# Editing a nanobody against the ThiamineS protein

The target is the ThiamineS protein, or possibly one domain of it: MEVVCKLYGPPREAVGEKRVRYDVETGATVEDVLETAIETHPALEESLYADDGTLRESIGVLTNRTNISQREGLATPVEEGDELLITPPIHGG

The starting binder is a nanobody (VHH) of 114 residues: QVQLVESGGGLVQAGGSLRLSCAASGSSFPFRIMGWYRQAPGKQRELVAAINKDGRTDYADSVKGRFTLSRDNAKNTVYLQMNSLKPEDTAVYYCNVTRGQSYWGQGTQVTVSS

Here is the predicted structure of the unmutated complex.
Amino acid sequence: MEVVCKLYGPPREAVGEKRVRYDVETGATVEDVLETAIETHPALEESLYADDGTLRESIGVLTNRTNISQREGLATPVEEGDELLITPPIHGG
Amino acid sequence: QVQLVESGGGLVQAGGSLRLSCAASGSSFPFRIMGWYRQAPGKQRELVAAINKDGRTDYADSVKGRFTLSRDNAKNTVYLQMNSLKPEDTAVYYCNVTRGQSYWGQGTQVTVSS
């Protein structure tokens, strides 16, 4: 199935594109999409994950306009045609 | 789902060696961090050693020079070679792997007799 990522800030700079499409297996999670993205664009990994292997606090991930922190986090499921927004937080926190 | 299978624990005399293995299944992507923690009776769980995808390692001071951590990315497996074991190394050793989410093994007992 195909998922679209919209990238801003350091993730966008790492990839060089604002929108990228990735093919993932049916039943994939947000984490699986991010791993597929990193396999394609290895420089993306440092912009997304801290040295301890966790998603950086400076990075927000939204599925269809809902932040995954309000759902199952990285385990949040994705479906065909879903859009992930990968961006620094807009407001200070 | 990610499953962790730990092996290699047991009873050994002081000065001896053991090799722990932890194989992860249920993931087609390598883990960012793989490693081992340990917990002795009455103590908090502590990091023993961790290794990233590039092979860079971090060791607890108490095990540096005696323990060697390595990984096989193709098998999603991490190995801990423990040499010059001391009674103070006696603990339950837990495999820990992180891809973004973190996963823990059930633990394997290591007992070092004096």

The site on the target is rich in acidic side chains. Its helices supply E31, D32, E35, I38, E39 and E45, and its loops supply Y49, D51, D52, G53, L74 and A75. The nanobody meets it with the loops CDR1, CDR2 and CDR3. Residues are numbered sequentially along each chain, without an antibody numbering scheme.

All structures and binding effects described here are computed, not measured. Each variant is made from the best design so far, initially the starting nanobody, and compared with it.

## K53R

Problem: The binder's K53, in CDR2, forms a salt bridge with target E45. What happens when arginine supplies the positive charge?

Solution: Predicted binding is much weaker, and no reliable pose emerges, so lysine stays. The contacts don't explain this, although arginine's broader tip may fit the space poorly.

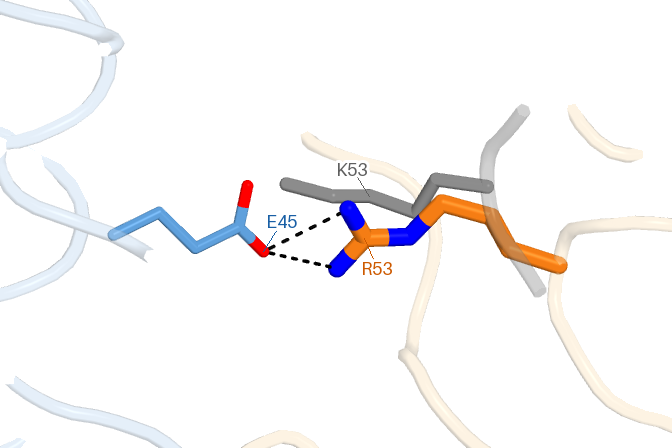
K53R is shown with the old side chain in gray, the new one in orange and target E45 in blue. Here and below, any dashes link polar atoms that lie close in one sampled model; the text goes by what most predictions agree on, which may be fewer bonds.

## T98Y

Problem: In the binder's CDR3, T98 rests against target G53. How does a large aromatic tyrosine fare here?

Solution: The variant underperforms badly in silico and is dropped. Its placement on the target is uncertain. Threonine lies close to the target's backbone, where there is probably little room for a ring.

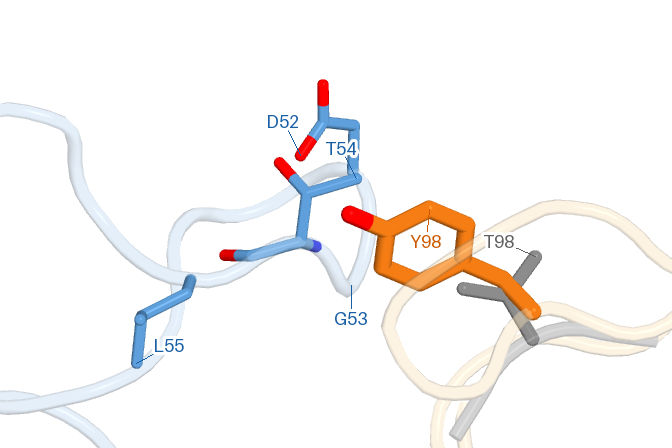
T98Y is overlaid on the earlier pose, beside target D52, G53, T54 and L55.

## Q101L

Problem: The binder's Q101, in CDR3, hydrogen-bonds to target E31 through both backbone and side chain, and lies against target E31, L74 and A75. What does nonpolar leucine do in its place?

Solution: It outperforms glutamine in silico, and Q101L is carried forward. The side-chain hydrogen bond goes, while the backbone bond and the packing partners remain. Leucine probably suits the nonpolar L74 and A75 well enough to outweigh the lost bond.

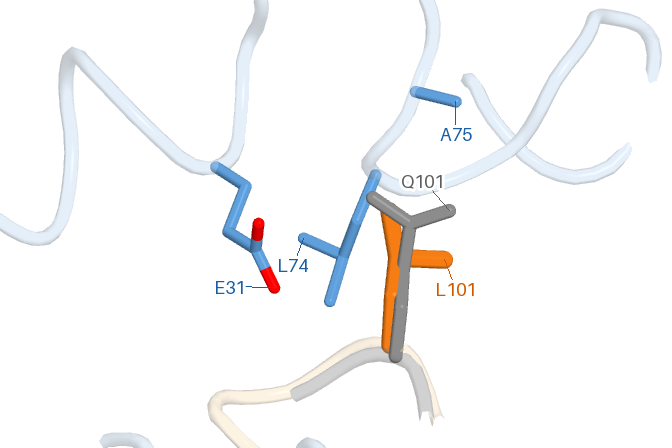
Q101L appears with target E31, L74 and A75.

## R32N

Problem: R32, in the binder's CDR1, forms salt bridges with target E35 and E45 and leans on target E45, Y49 and G53. What follows from a change to asparagine?

Solution: The predicted loss is large, so arginine remains. The complex cannot be modelled with confidence, plausibly because a short, neutral side chain cannot span the two acids or offset their charge.

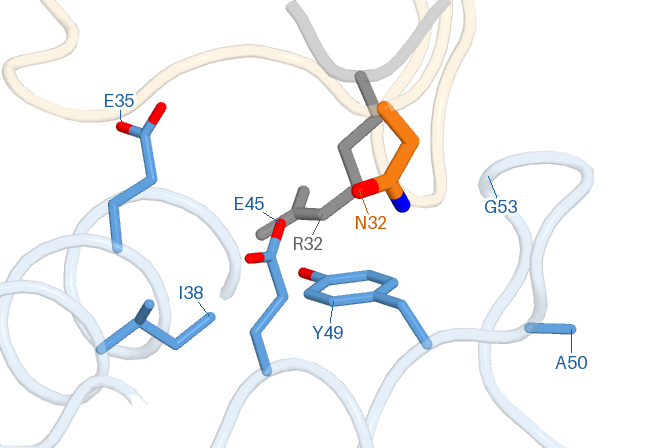
R32N is shown among target residues including E35, E45, Y49 and G53.

## R99K

Problem: The binder's R99, in CDR3, makes salt bridges with target E31 and D32 and packs against target E31 and E35. How does lysine compare?

Solution: This variant is expected to be a weaker binder and is not kept. Lysine retains the same partners, but the backbone hydrogen bond between binder G100 and target G53 disappears. Arginine's flat, branched tip may hold the acids and the loop in a better arrangement, though the lost bond need not be the cause.

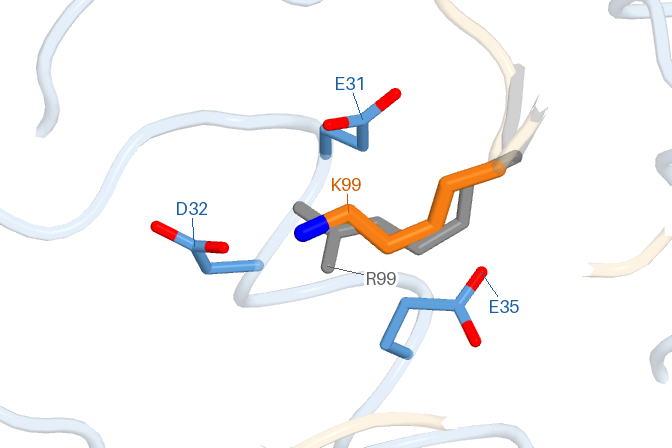
R99K is drawn beside target E31, D32 and E35.

## R99G

Problem: Glycine removes the side chain with which binder R99 reaches target E31, D32 and E35. What is the effect?

Solution: The edit is predicted to be severely damaging and is set aside. No dependable pose is found. Losing charge and packing together is the likely reason, perhaps with added looseness in CDR3.

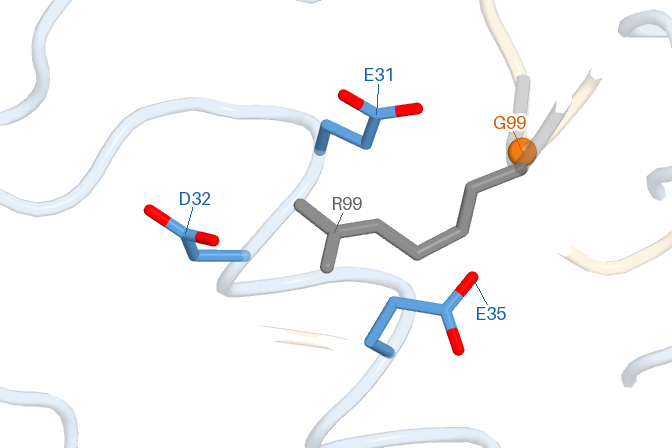
R99G appears with target E31, D32 and E35.

## G100V

Problem: The backbone of binder G100, in CDR3, hydrogen-bonds to target E31 and to the backbone of target G53. What happens when valine adds a branched side chain?

Solution: Predicted binding is far weaker, so glycine stays. The variant has no clear placement. Valine may crowd the target or resist a backbone shape that glycine adopts easily.

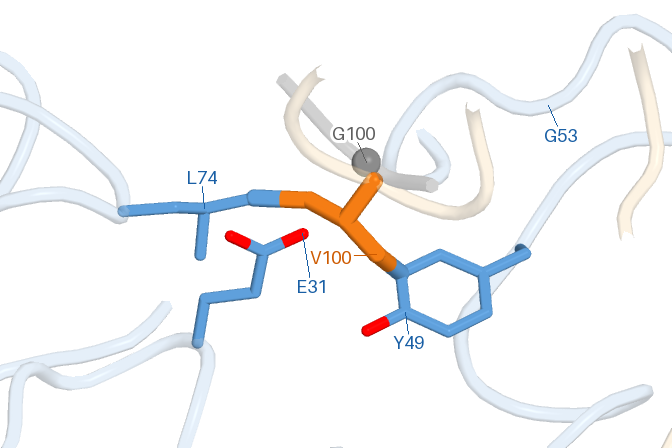
G100V is shown with target E31, Y49, G53 and L74.

## G100R

Problem: Binder G100 touches target E31 and G53 through its backbone. How does arginine fare there, bringing a positive charge to this acidic site?

Solution: It underperforms glycine by a wide margin in silico and is discarded. The bound arrangement is unresolved. Together with valine, this suggests that space or backbone shape matters more here than charge.

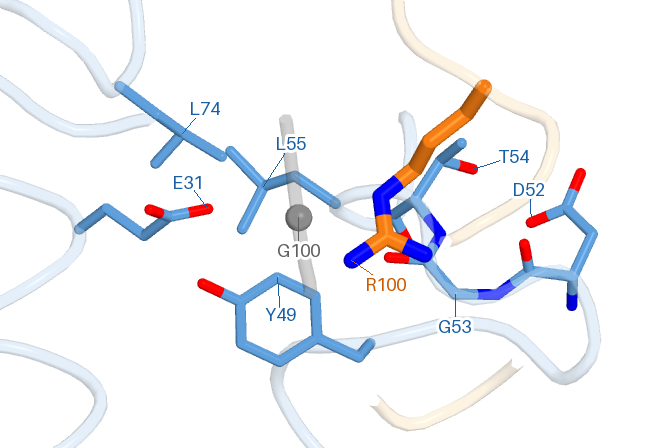
G100R is laid onto the earlier pose, near target E31, Y49, D52 and G53.

## L101G

Problem: The binder's L101 sits against target E31, L74 and A75, and its backbone hydrogen-bonds to E31. What if glycine leaves only the backbone?

Solution: A large predicted loss follows, and leucine is retained. No trustworthy complex emerges. Glycine could in principle make the same hydrogen bond, so the missing packing or a more flexible loop is probably responsible.

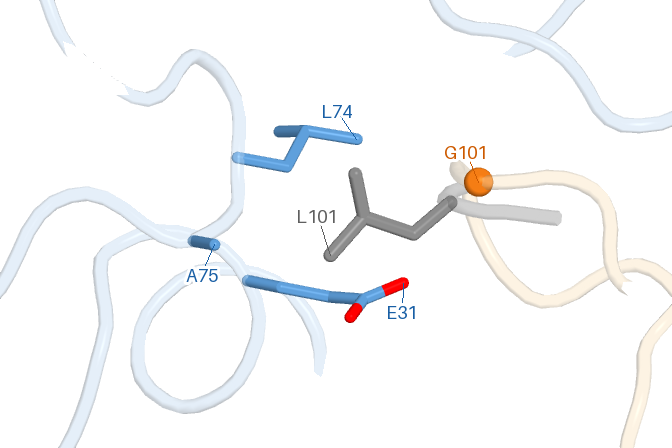
L101G is drawn with target E31, L74 and A75.

## F29N

Problem: In the best design so far, F29 of the binder's CDR1 lies against target E35 and E39. What comes of exchanging its ring for a small, polar asparagine?

Solution: Predicted binding is stronger, making F29N/Q101L the best design so far. N29 hydrogen-bonds to both the backbone and the side chain of target E35 and still touches E39. Binder S28 also gains a hydrogen bond to target E39. Hydrogen-bond donors probably suit this acidic helix better than a nonpolar ring does. The bond between binder G100 and target G53 is lost, so a predicted gain is possible without it.

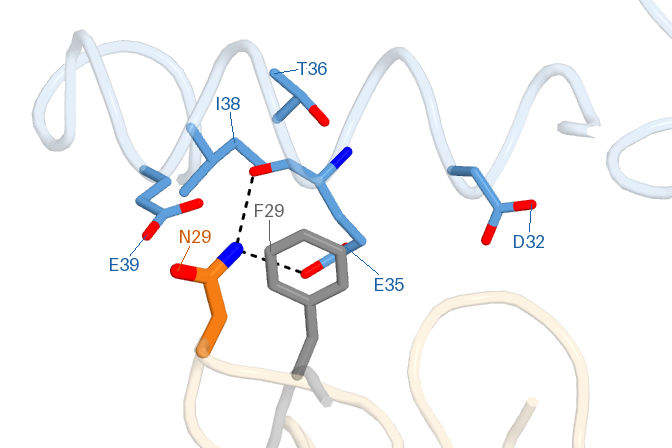
F29N appears beside target D32, E35, T36, I38 and E39.

## Y103L

Problem: Y103, in the binder's CDR3, hydrogen-bonds to target E31 and packs against it. How does leucine perform here?

Solution: The variant is expected to be a much weaker binder, so tyrosine stays. Its pose is uncertain. Leucine's side chain cannot form the hydrogen bond and may be a poor substitute for the flat ring.

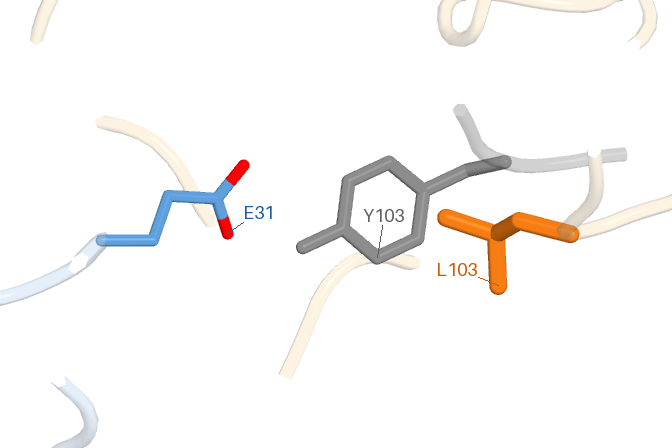
Y103L is overlaid on the earlier pose, next to target E31.

## Y103K

Problem: Binder Y103 meets target E31 through packing and a hydrogen bond. What happens with lysine, which could pair with that acid?

Solution: This edit is predicted to be highly damaging and is not adopted. No convincing pose supports a new salt bridge. Since neither leucine nor lysine replaces it, tyrosine's combination of ring and hydroxyl seems to matter.

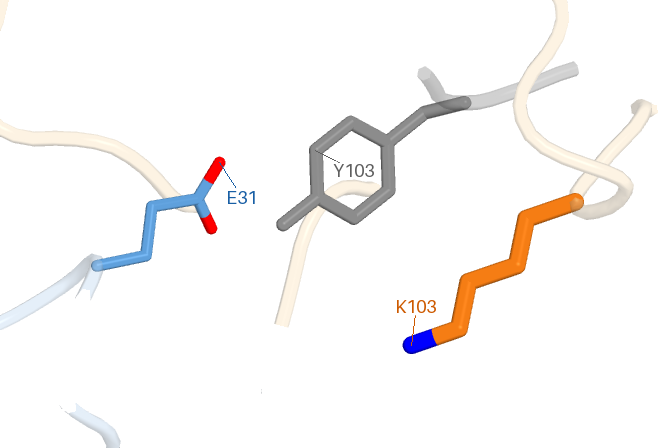
Y103K is placed on the earlier pose, with target E31.

## K53Y

Problem: The binder's K53 pairs with target E45. What does tyrosine, with a neutral hydroxyl on an aromatic ring, do here?

Solution: Tyrosine greatly underperforms in silico, and lysine is kept. The variant cannot be placed reliably. Loss of the salt bridge may contribute, but the arginine result suggests that lysine's slim shape also counts.

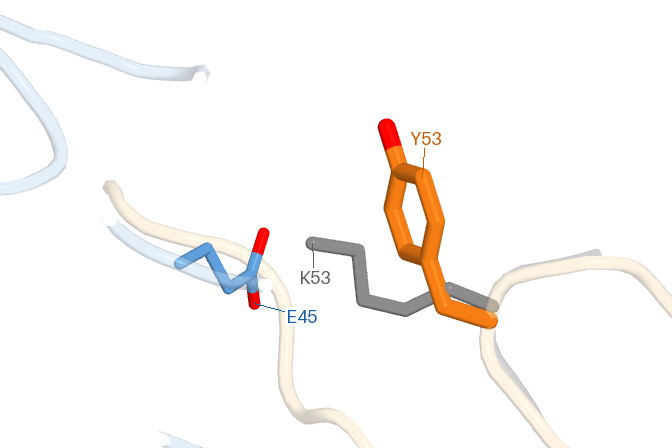
K53Y is laid onto the earlier pose, beside target E45.

## R32D

Problem: Binder R32 bridges target E35 and E45 and also touches target Y49 and G53. What is the effect of reversing its charge with aspartate?

Solution: Predicted binding is much weaker, and the edit is rejected. No clear complex results. Aspartate gives up arginine's reach and would probably be repelled by both glutamates.

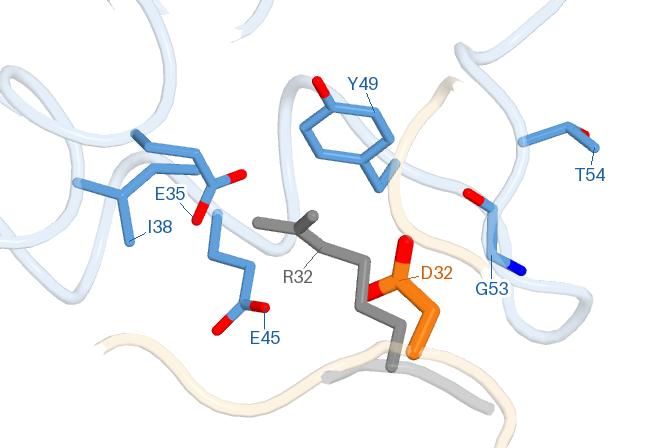
R32D is overlaid on the earlier pose, among target E35, E45, Y49 and G53.

## R99N

Problem: The binder's R99 pairs with target E31 and D32 and rests on target E35. How does asparagine, a neutral hydrogen-bond donor, compare?

Solution: It brings a large predicted loss, so R99 remains. The pose is undetermined. Lysine costs less here than either glycine or asparagine, which suggests that length and positive charge are the main requirements.

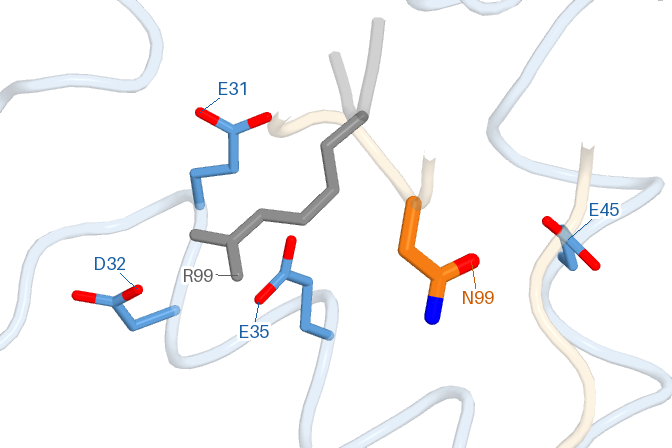
R99N is shown with target E31, D32, E35 and E45.

## T98N

Problem: Binder T98 contacts target G53. What happens with asparagine, which is also polar and only a little larger?

Solution: The result is expected to be a far weaker binder, and threonine stays. There is no reliable pose to show why. With tyrosine also disfavored, threonine's compact, branched shape may be what fits the gap or supports CDR3.

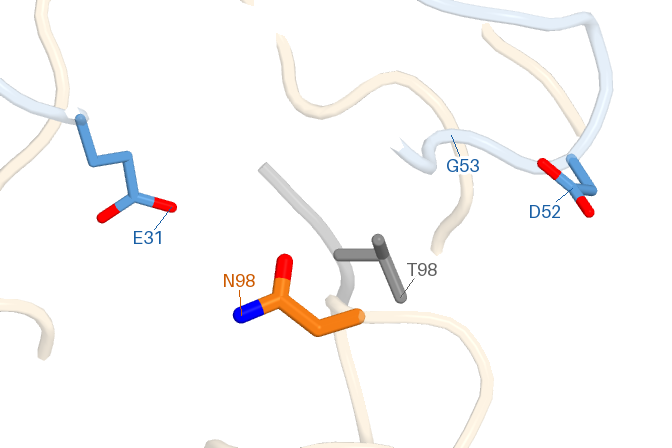
T98N is placed on the earlier pose, near target E31, D52 and G53.

## L101E

Problem: Binder L101 packs against target E31, L74 and A75. How does glutamate fare, given its resemblance to the original glutamine?

Solution: It is predicted to be very damaging, so leucine is kept. The complex is poorly defined. Unlike glutamine, glutamate carries a negative charge, which probably sits badly beside both target E31 and the nonpolar patch.

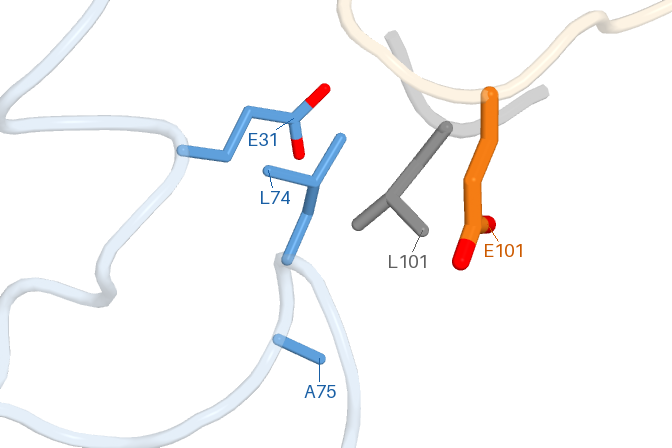
L101E appears with target E31, L74 and A75.

## R32G

Problem: The side chain of binder R32 reaches target E35, E45, Y49 and G53. What follows when glycine takes its place?

Solution: The variant underperforms heavily in silico and is dropped, with no dependable pose. Glycine, asparagine and aspartate all fare poorly, so the likely common cause is the loss of arginine's salt bridges and packing.

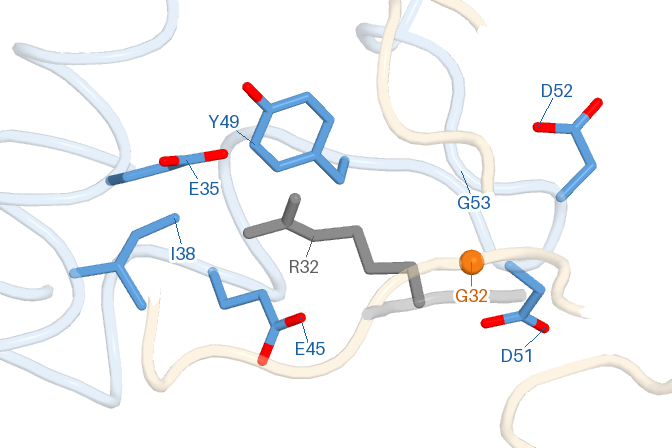
R32G is drawn among target residues including E35, E45, Y49 and G53.

## L101Y

Problem: Binder L101 lies on target L74 and A75 while its backbone bonds to target E31. What does tyrosine's larger surface do here?

Solution: Predicted binding is far weaker, and leucine stays. The variant's placement is unclear. The ring may be too bulky for a spot that accommodates the medium-sized glutamine and leucine.

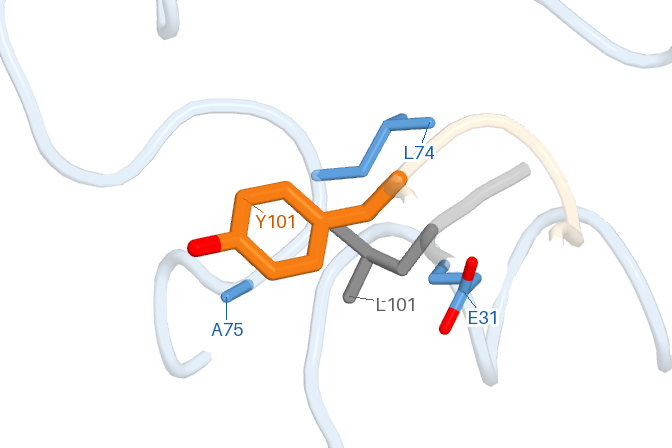
L101Y is shown beside target E31, L74 and A75.

## The final design and what the target wants

The best design overall is F29N/Q101L, which far outperforms the starting nanobody in silico and has a confidently modelled interface.

Its sequence is: QVQLVESGGGLVQAGGSLRLSCAASGSSNPFRIMGWYRQAPGKQRELVAAINKDGRTDYADSVKGRFTLSRDNAKNTVYLQMNSLKPEDTAVYYCNVTRGLSYWGQGTQVTVSS

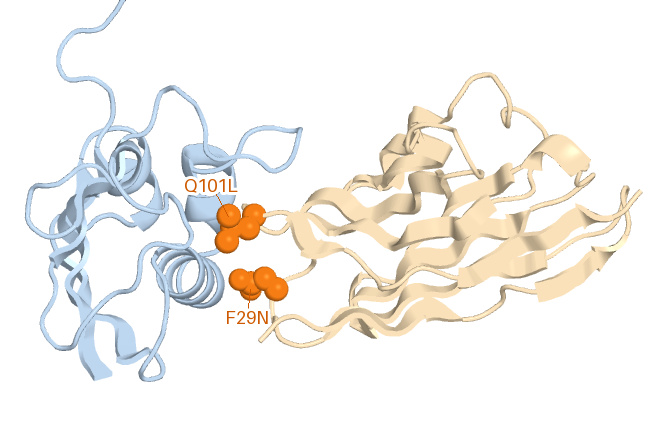
The final complex shows the target in pale blue and the binder in pale orange, with the F29N/Q101L side chains as orange spheres.

The predictions favor a binder that meets the target's acids with long, positive side chains: R32 for target E35 and E45, K53 for target E45, and R99 for target E31 and D32. Shape appears to count alongside charge, since exchanging lysine and arginine at binder position 53 or 99 brings a predicted loss.

In CDR3, they favor a close fit around target E31. The binder's compact T98 rests on target G53, the backbones of its G100 and L101 bond to E31, and its Y103 adds a ring and a hydrogen bond against the same acid. Binder position 101 does best with a medium-sized nonpolar side chain facing target L74 and A75. In CDR1, position 29 does better with a small hydrogen-bonding side chain than with a nonpolar ring facing target E35 and E39.

On the binder, the predictions argue against short or uncharged replacements for the three basic residues, acids at 32 or 101, added bulk at 98 or 100, glycine or a large ring at 101, and replacing Y103 with leucine or lysine.